# Fitting a helical minibinder to a hydrophobic surface on an epimerase/dehydratase

This site asks a small, soluble protein to cover a long, greasy surface. The target, an NAD-dependent epimerase/dehydratase family protein from the Bacteroidota/Chlorobiota group, presents a run of aliphatic side chains with positive charges at one end and two aromatic rings at the other. Such a surface offers few hydrogen bonds to hold a partner in register.

Target sequence: MTENLKTAIIVGATGLVGSHLLERLIQDARYGKIVLLSRRQHELTSSKIDTVITDFSSDQLLKDSMVGDEVFCCLGTTIKKAGSQENFRKIDLELPLKVAEHAVANKVPGYYLVSSLGASSRAMNFYGKTKGQLEEALKHLNIERLAIFRPSLLLGKRPEYRIGESVATAVMPLLNPFLIGSLKKYRSIHADAVAAAMVNIANSDHAQTIYESDEIQQLI

Starting binder sequence: SEEMEDRKEDLRELAEYFAMIVKEARKNGKGEELKRTIKDGVFRKLSSEELRNAAYDALDEHAAQ

Modelled complex:
Amino acid sequence: MTENLKTAIIVGATGLVGSHLLERLIQDARYGKIVLLSRRQHELTSSKIDTVITDFSSDQLLKDSMVGDEVFCCLGTTIKKAGSQENFRKIDLELPLKVAEHAVANKVPGYYLVSSLGASSRAMNFYGKTKGQLEEALKHLNIERLAIFRPSLLLGKRPEYRIGESVATAVMPLLNPFLIGSLKKYRSIHADAVAAAMVNIANSDHAQTIYESDEIQQLI
Amino acid sequence: SEEMEDRKEDLRELAEYFAMIVKEARKNGKGEELKRTIKDGVFRKLSSEELRNAAYDALDEHAAQ
Repeated sequence: MTENLKTAIIVGATGLVGSHLLERLIQDARYGKIVLLSRRQHELTSSKIDTVITDFSSDQLLKDSMVGDEVFCCLGTTIKKAGSQENFRKIDLELPLKVAEHAVANKVPGYYLVSSLGASSRAMNFYGKTKGQLEEALKHLNIERLAIFRPSLLLGKRPEYRIGESVATAVMPLLNPFLIGSLKKYRSIHADAVAAAMVNIANSDHAQTIYESDEIQQLI
Repeated sequence: SEEMEDRKEDLRELAEYFAMIVKEARKNGKGEELKRTIKDGVFRKLSSEELRNAAYDALDEHAAQ
């Protein structure tokens, strides 16, 4: 009976979406093993979790570790936290792409990415352009099943104060009357809703490649 | 101060997000109403004049692009 259990591979499990995803996968009876590729040991413990400590520089370690049914890529930072545009690209473009290349080489069938609203290789801002360039690069890989989730403003517990986050939480009810029709994708979304949608899509035959924030809400 | 500059930068990022919404809302004639709602309902309530002005300026700048 347990021979049908899935193995999930997570990168970015300590982030906002990734932490909710990990909690959901631990509780999900369809998953028997969760491989974390991480720079540090994860705080949560479970018989399902197998943490591979890596700075992602060892191709051999990635080849040995990238064995499973689904990669959930929840890597992401800000340009401010990365310290430069160059470092931002390393974390938000190069690293997710390297993970995807290893997944394809090992014939991992699924790759599920947390991107962002406004991602486009033609975006004028550096953040959106970098995210869009990653999306385009992934589409050119021979990934059997690719899904890209573009959440809007993420809500959820964060470890540090940010004025923008507090203001957004208080203000979104004021804005929601304006956020109708094509503007629904701009409504804020809880990080746990993104995680739930990712698990649901990974366990469905739904073939759509890109999910905008309002579509993510419909999948939970 | 360094803390004030960090807070201004956080507000500029939020203002950029709201500016995207304002620009899309202009397509249905609601953009200026939404921009006013953000300024009056959100940014005006910031206790620091310096933070309020940074947020106002960033919203106006990004919504004009």

Nothing here is measured in a laboratory: structures and outcomes alike are computed predictions. Each round alters the template, meaning the best design so far. The binder has 65 residues, and every residue numbered 80 or above belongs to the target.

## The aromatic end and the polar margin

Round 1 changes glutamate 24 to tryptophan and glutamate 33 to tyrosine, and the variant ranks far lower than the starting template. Glu24, on binder helix 1, originally lies against target Leu183 and Tyr186, while Glu33, on helix 2, lies against Phe178. The variant cannot be placed reliably on the target, so its contacts are unknown. Two bulky rings may crowd this end, though neither can be blamed alone.

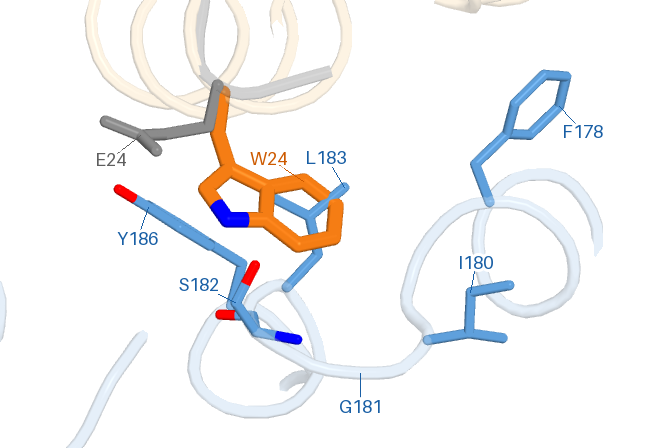
Glutamate 24 to tryptophan, overlaid on the earlier pose near target Phe178, Leu183 and Tyr186, with the old side chain gray, the new one orange and target residues blue. These views use one predicted model apiece and draw its polar contacts as dashes; some don't hold up in repeat predictions, and the text doesn't count them.

Round 2 changes alanine 25 to glutamate, leaving predicted affinity about level. Ala25 only grazes target Leu183, whereas the longer glutamate reaches Leu183 and Tyr186 and hydrogen-bonds to the tyrosine. However, the binder moves, and its Glu33 and Leu34 come away from Phe178. The gains and losses plausibly cancel, and the template keeps alanine.

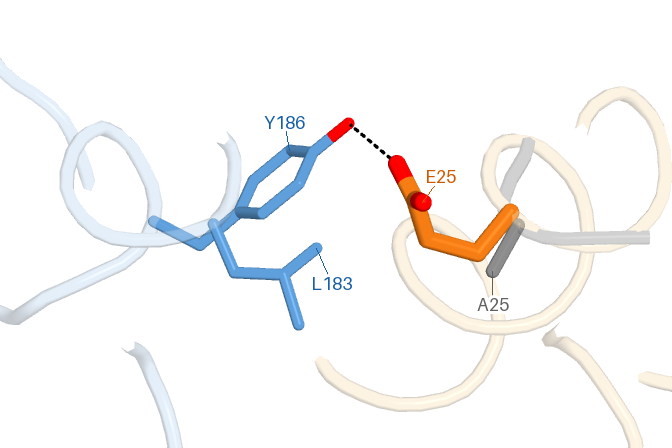
Alanine 25 to glutamate beside target Leu183 and Tyr186, with the old binder overlaid on the new pose.

Round 3, glutamate 13 to serine, makes no appreciable difference to the ranking. On helix 1, Glu13 merely brushes target Arg162, and serine finds no lasting partner, although binder Tyr17 gains a contact with Leu117. The charge at position 13 appears to contribute little. The substitution is not carried forward.

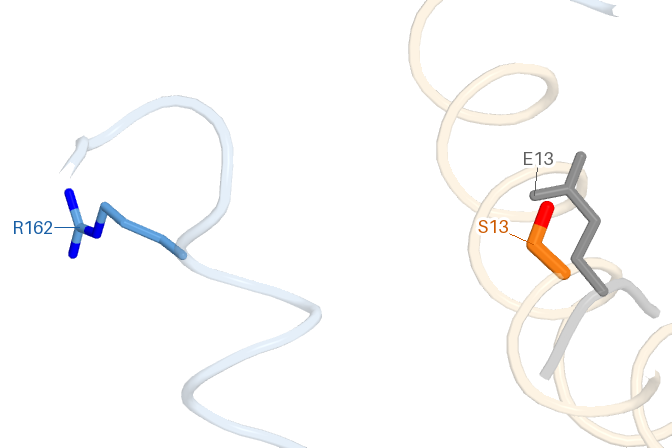
Glutamate 13 to serine, shown with target Arg162.

## Helix 2 along the hydrophobic surface

Round 4 changes leucine 34 to valine, and predicted affinity is far higher. Both side chains contact target Phe178, but valine is one carbon shorter. Nearby, target Leu175 gains binder Thr37 as a partner and loses Phe18. A smaller hydrophobic residue may let helix 2 settle more comfortably, although these modest contact changes do not fully explain so large a gain. Val34 enters the template.

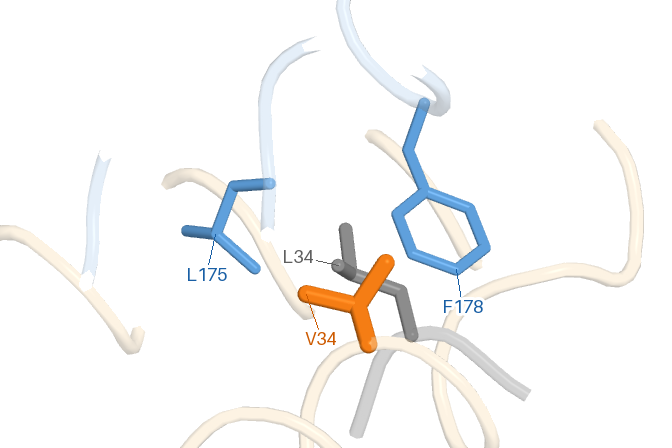
Leucine 34 to valine beside target Leu175 and Phe178.

In round 5, glycine 41 to isoleucine ranks lower than the template. Gly41 has only a glancing contact with target Leu174, while isoleucine rests against Leu175. Meanwhile, on helix 1, Leu11 loses target Val167, and Leu14 loses Leu153 and Ala168. The bulky, branched side chain may act as a wedge, making its own contact at the expense of the neighboring helix.

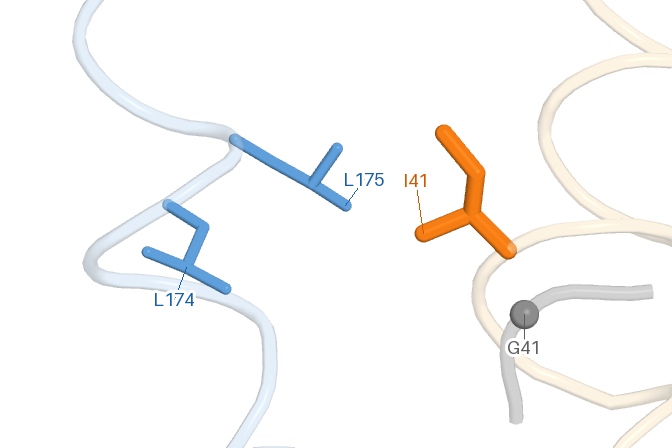
Glycine 41 to isoleucine near target Leu174 and Leu175.

Round 6 pairs glycine 41 to alanine with lysine 45 to threonine, and the design ranks higher. Ala41 now meets target Val171. Lys45 has no consistent partner, but Thr45 sits against Val167 and Ala170. Binder Ile38 also gains Val171 as Val42 lets it go. Short, methyl-bearing side chains seem to suit this aliphatic stretch, though the credit cannot be divided between them. Both substitutions join the template.

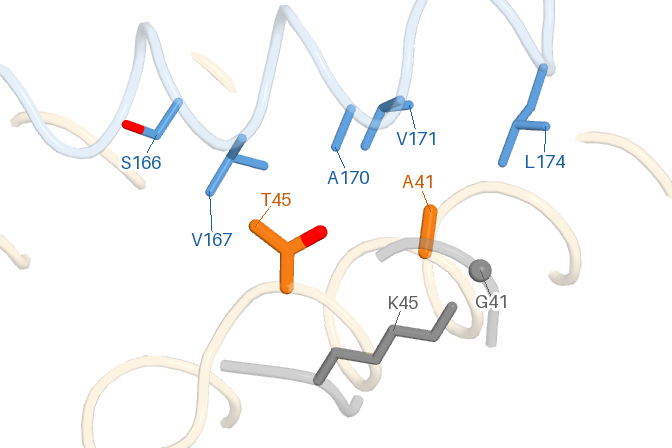
Lysine 45 to threonine and glycine 41 to alanine near target Val167, Ala170 and Val171, with the old binder overlaid on the new pose.

## Around target Phe178 and Tyr186

Round 7 changes methionine 20 to isoleucine and glutamate 33 to phenylalanine, and predicted affinity is lower. Ile20 makes fuller contact with target Tyr186 than methionine does. Phe33, however, fails to keep the glutamate's contact with Phe178, and binder Val34 loses that ring too. The weaker hold on Phe178 is a plausible cause, and a reminder that neighboring aromatic rings do not necessarily pair up.

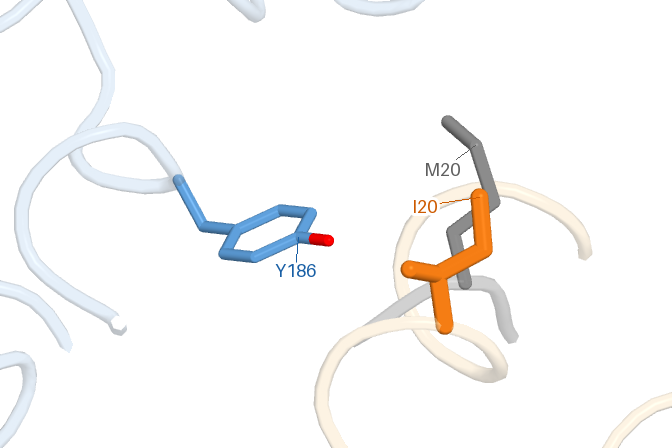
Methionine 20 to isoleucine beside target Tyr186.

Round 8 applies alanine 25 to glutamate to the current template, where it ranks far lower. Ala25 has no regular target partner here, and glutamate again contacts Leu183 and hydrogen-bonds to Tyr186. The binder again moves, and its Asp10 trades a salt bridge to Arg162 and hydrogen bonds to the backbone of Ile163 and Gly164 for contacts with Val167. A substitution that is neutral in round 2 may be costly here because this template has more to lose from moving.

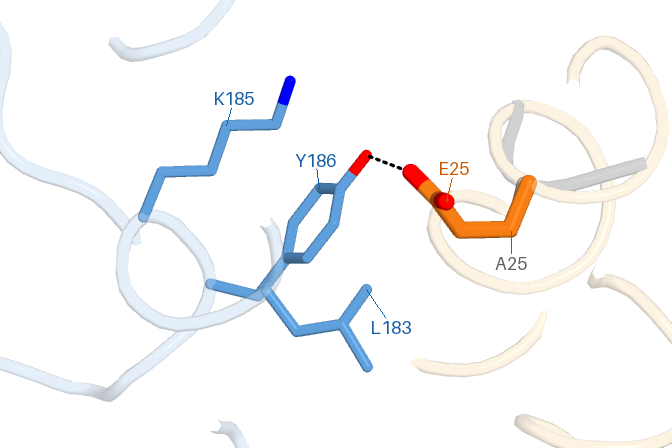
Alanine 25 to glutamate near target Leu183, Lys185 and Tyr186, with the old binder overlaid on the new pose.

## The central patch and its flanks

Round 9 combines leucine 14 to serine with leucine 46 to methionine, and predicted affinity falls steeply. Leu14, on helix 1, nestles among target Leu153, Gly164, Val167 and Ala168, whereas serine only skims Gly164 and Glu165. In the binder's loop, Met46 keeps the leucine's contact with Val167 but loses Ile163. Leaving the central hydrophobic patch unfilled is probably the larger cost, although the two substitutions are not separated.

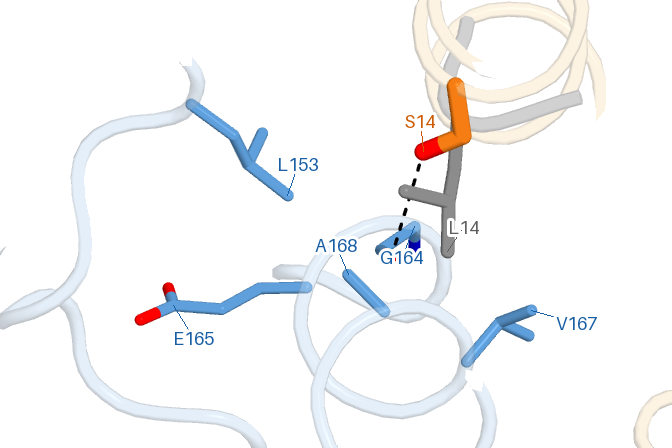
Leucine 14 to serine among target Leu153, Gly164, Glu165, Val167 and Ala168.

With glutamate 24 to methionine and valine 34 to alanine, round 10 ranks higher. The partners stay the same: target Leu183 and Tyr186 for position 24, and Phe178 for position 34. Methionine offers a flexible, uncharged chain to largely nonpolar neighbors, and alanine continues the trimming begun in round 4. Either could explain the gain, which comes even though binder Asp10 loses two hydrogen bonds to the target backbone. The template takes both substitutions.

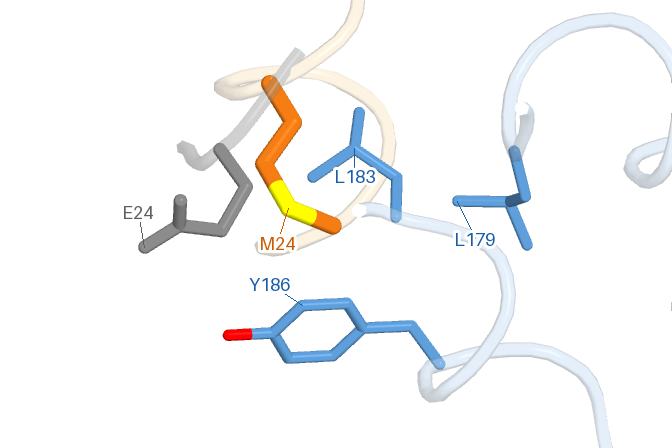
Glutamate 24 to methionine beside target Leu179, Leu183 and Tyr186.

Round 11 changes glutamate 13 to aspartate and threonine 45 to aspartate, and the result ranks far lower. In the template, Glu13 only grazes target Lys80, while Thr45 lies against Val167 and Ala170. No dependable arrangement of the complex emerges for the variant. Since position 13 tolerates serine in round 3, suspicion falls on Asp45, whose carboxylate would have to shed water to sit against nonpolar side chains.

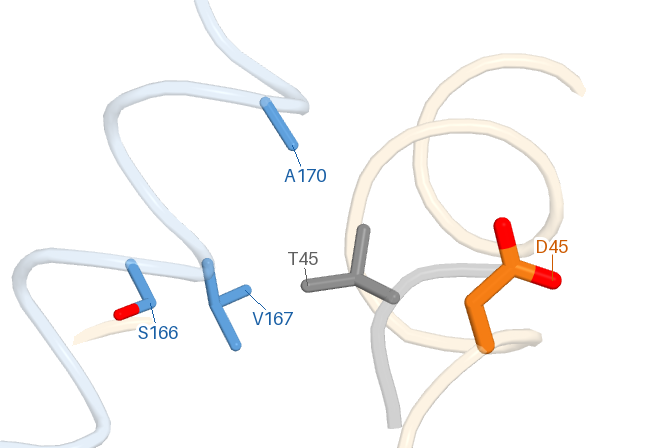
Threonine 45 to aspartate, overlaid on the earlier pose near target Ser166, Val167 and Ala170.

## The charged end of helix 1

Round 12 introduces glutamate 9 to proline and glutamate 33 to aspartate, lowering predicted affinity. Glu9 forms a salt bridge with target Lys80, whereas proline contacts Leu153 in a repositioned binder. Asp33 still reaches Phe178, but binder Arg7 and Leu46 both leave Ile163. Proline lacks the amide hydrogen that helices rely on, so a distorted helix 1 may matter alongside the lost charge.

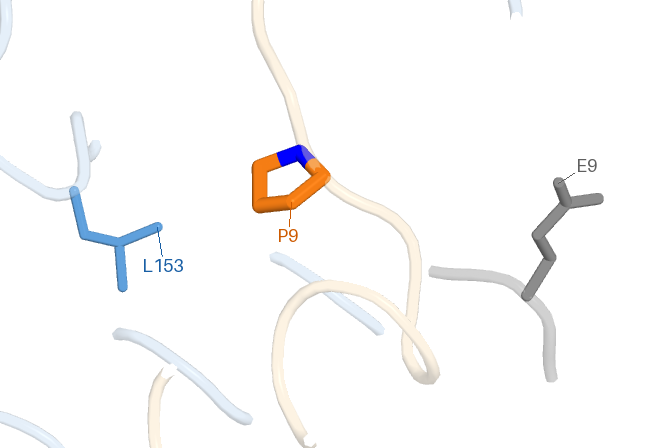
Glutamate 9 to proline near target Leu153, with the old binder overlaid on the new pose.

In round 13, aspartate 10 to valine and isoleucine 38 to tyrosine together rank far lower. Position 10 exchanges its salt bridge to target Arg162 for nonpolar contacts with Tyr161 and Ile163. On helix 2, Ile38 spans Val171 and Leu175, but tyrosine keeps only Val171. Binder Leu14 also loses Leu153, Val167 and Ala168. The missing charge pair, the larger ring or both may be unseating the center of the interface.

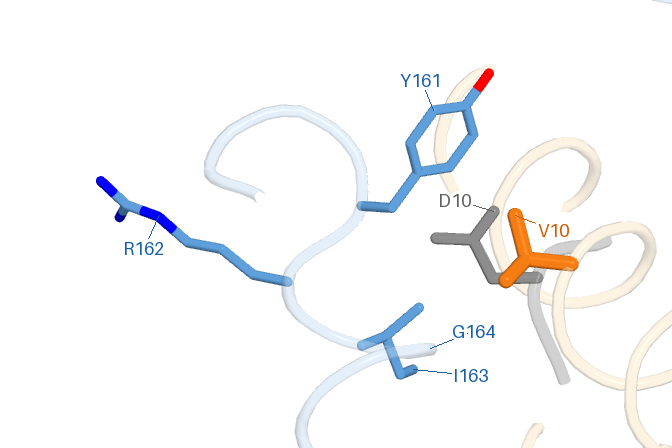
Aspartate 10 to valine beside target Tyr161, Arg162 and Ile163.

## The nonpolar face of helix 1

Round 14 changes glutamate 9 to aspartate and phenylalanine 18 to histidine, and predicted affinity is essentially unchanged. The shorter acid preserves the salt bridge to target Lys80. Phe18 contacts Val167, Val171 and Met172, while histidine retains only Val171, and binder Leu14 loses Leu153. The contacts do not explain why this costs so little, though a flat ring may be enough at position 18. The template stays as it is.

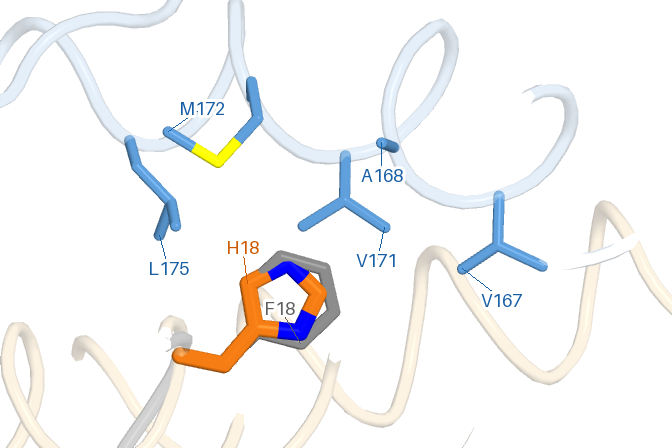
Phenylalanine 18 to histidine near target Val167, Val171 and Met172.

Round 15 brings methionine 24 to valine and threonine 37 to leucine, and it ranks lower. Valine keeps target Leu183 but no longer reaches Tyr186. On helix 2, Thr37 lies against Leu174 and Leu175, whereas leucine contacts Phe178 instead. Both new residues are hydrophobic, so the likely problem is their fit: too little reach at position 24, too much bulk at 37, or both.

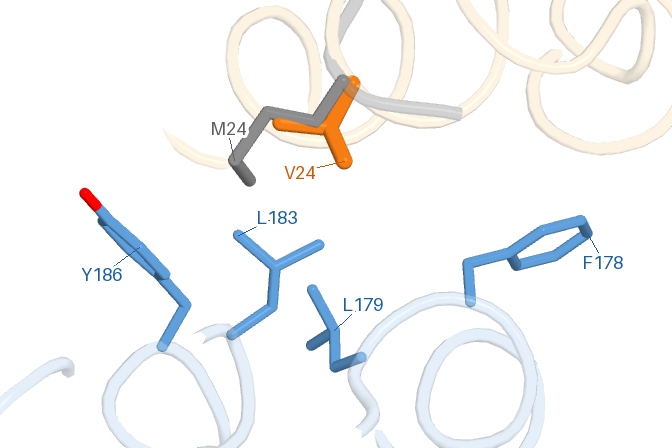
Methionine 24 to valine near target Phe178, Leu179, Leu183 and Tyr186.

Round 16 changes leucine 14 to proline and phenylalanine 18 to valine, and predicted affinity is far lower. Together, the original residues cover target Leu153 and the helical stretch from Gly164 to Met172. The variant's position on the target is too uncertain to assign contacts. Proline probably disturbs helix 1, and both substitutions remove hydrophobic bulk from the center, so neither can be singled out.

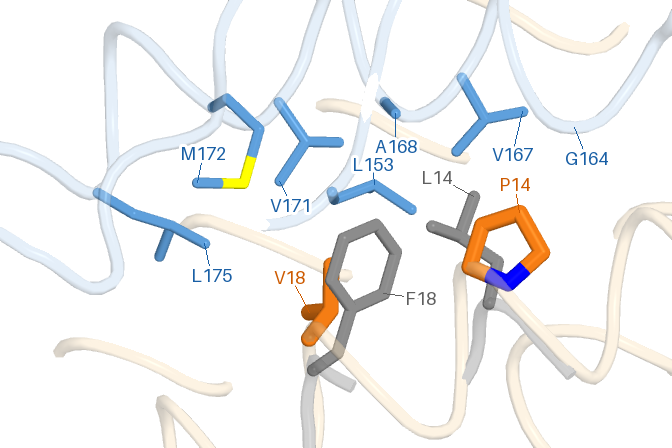
Phenylalanine 18 to valine and leucine 14 to proline, overlaid on the earlier pose near target Leu153, Val167, Val171 and Met172.

## The interface as a whole

The best design is the template from round 10, which ranks far higher than the start and has a confidently predicted interface. It differs from the start by carrying Met24, Ala34, Ala41 and Thr45.

Final binder sequence: SEEMEDRKEDLRELAEYFAMIVKMARKNGKGEEAKRTIKDAVFRTLSSEELRNAAYDALDEHAAQ

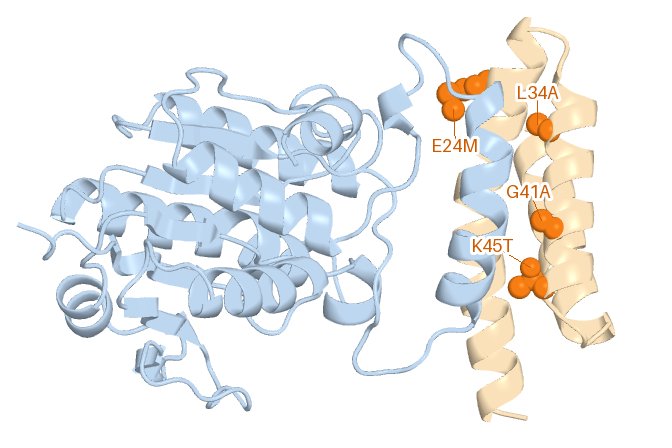
The whole final complex, with the target pale blue, the binder pale orange and the side chains that differ from the start as orange spheres.

The predictions favor a binder whose first helix supplies most of the hydrophobic bulk. Leucine at 14 fills the patch around target Leu153 and Val167, and a ring at 18 covers Val171, with histidine apparently tolerated. Tyr17 and Ile21 extend this face, although neither is varied here. At 24, a long, flexible, nonpolar chain appears to suit Leu183 and Tyr186. At the charged end, the favored design keeps acids at 9 and 10, opposite target Lys80 and Arg162.

On helix 2, the predictions favor compact side chains around Ile38. The clearest case is position 34, where a residue smaller than leucine is preferred against target Phe178. Alanine at 41 and threonine at 37 and 45 fit the same pattern, though their support comes from paired substitutions.

The predictions argue against isoleucine at 41 and against glutamate at 25, which gains a hydrogen bond but displaces the binder and is neutral at best. With less certainty about individual blame, they also disfavor proline in helix 1, serine at 14, aromatic rings at 24, 33 or 38, and aspartate at 45. Across this surface, an added contact appears worthwhile only when both helices stay well seated.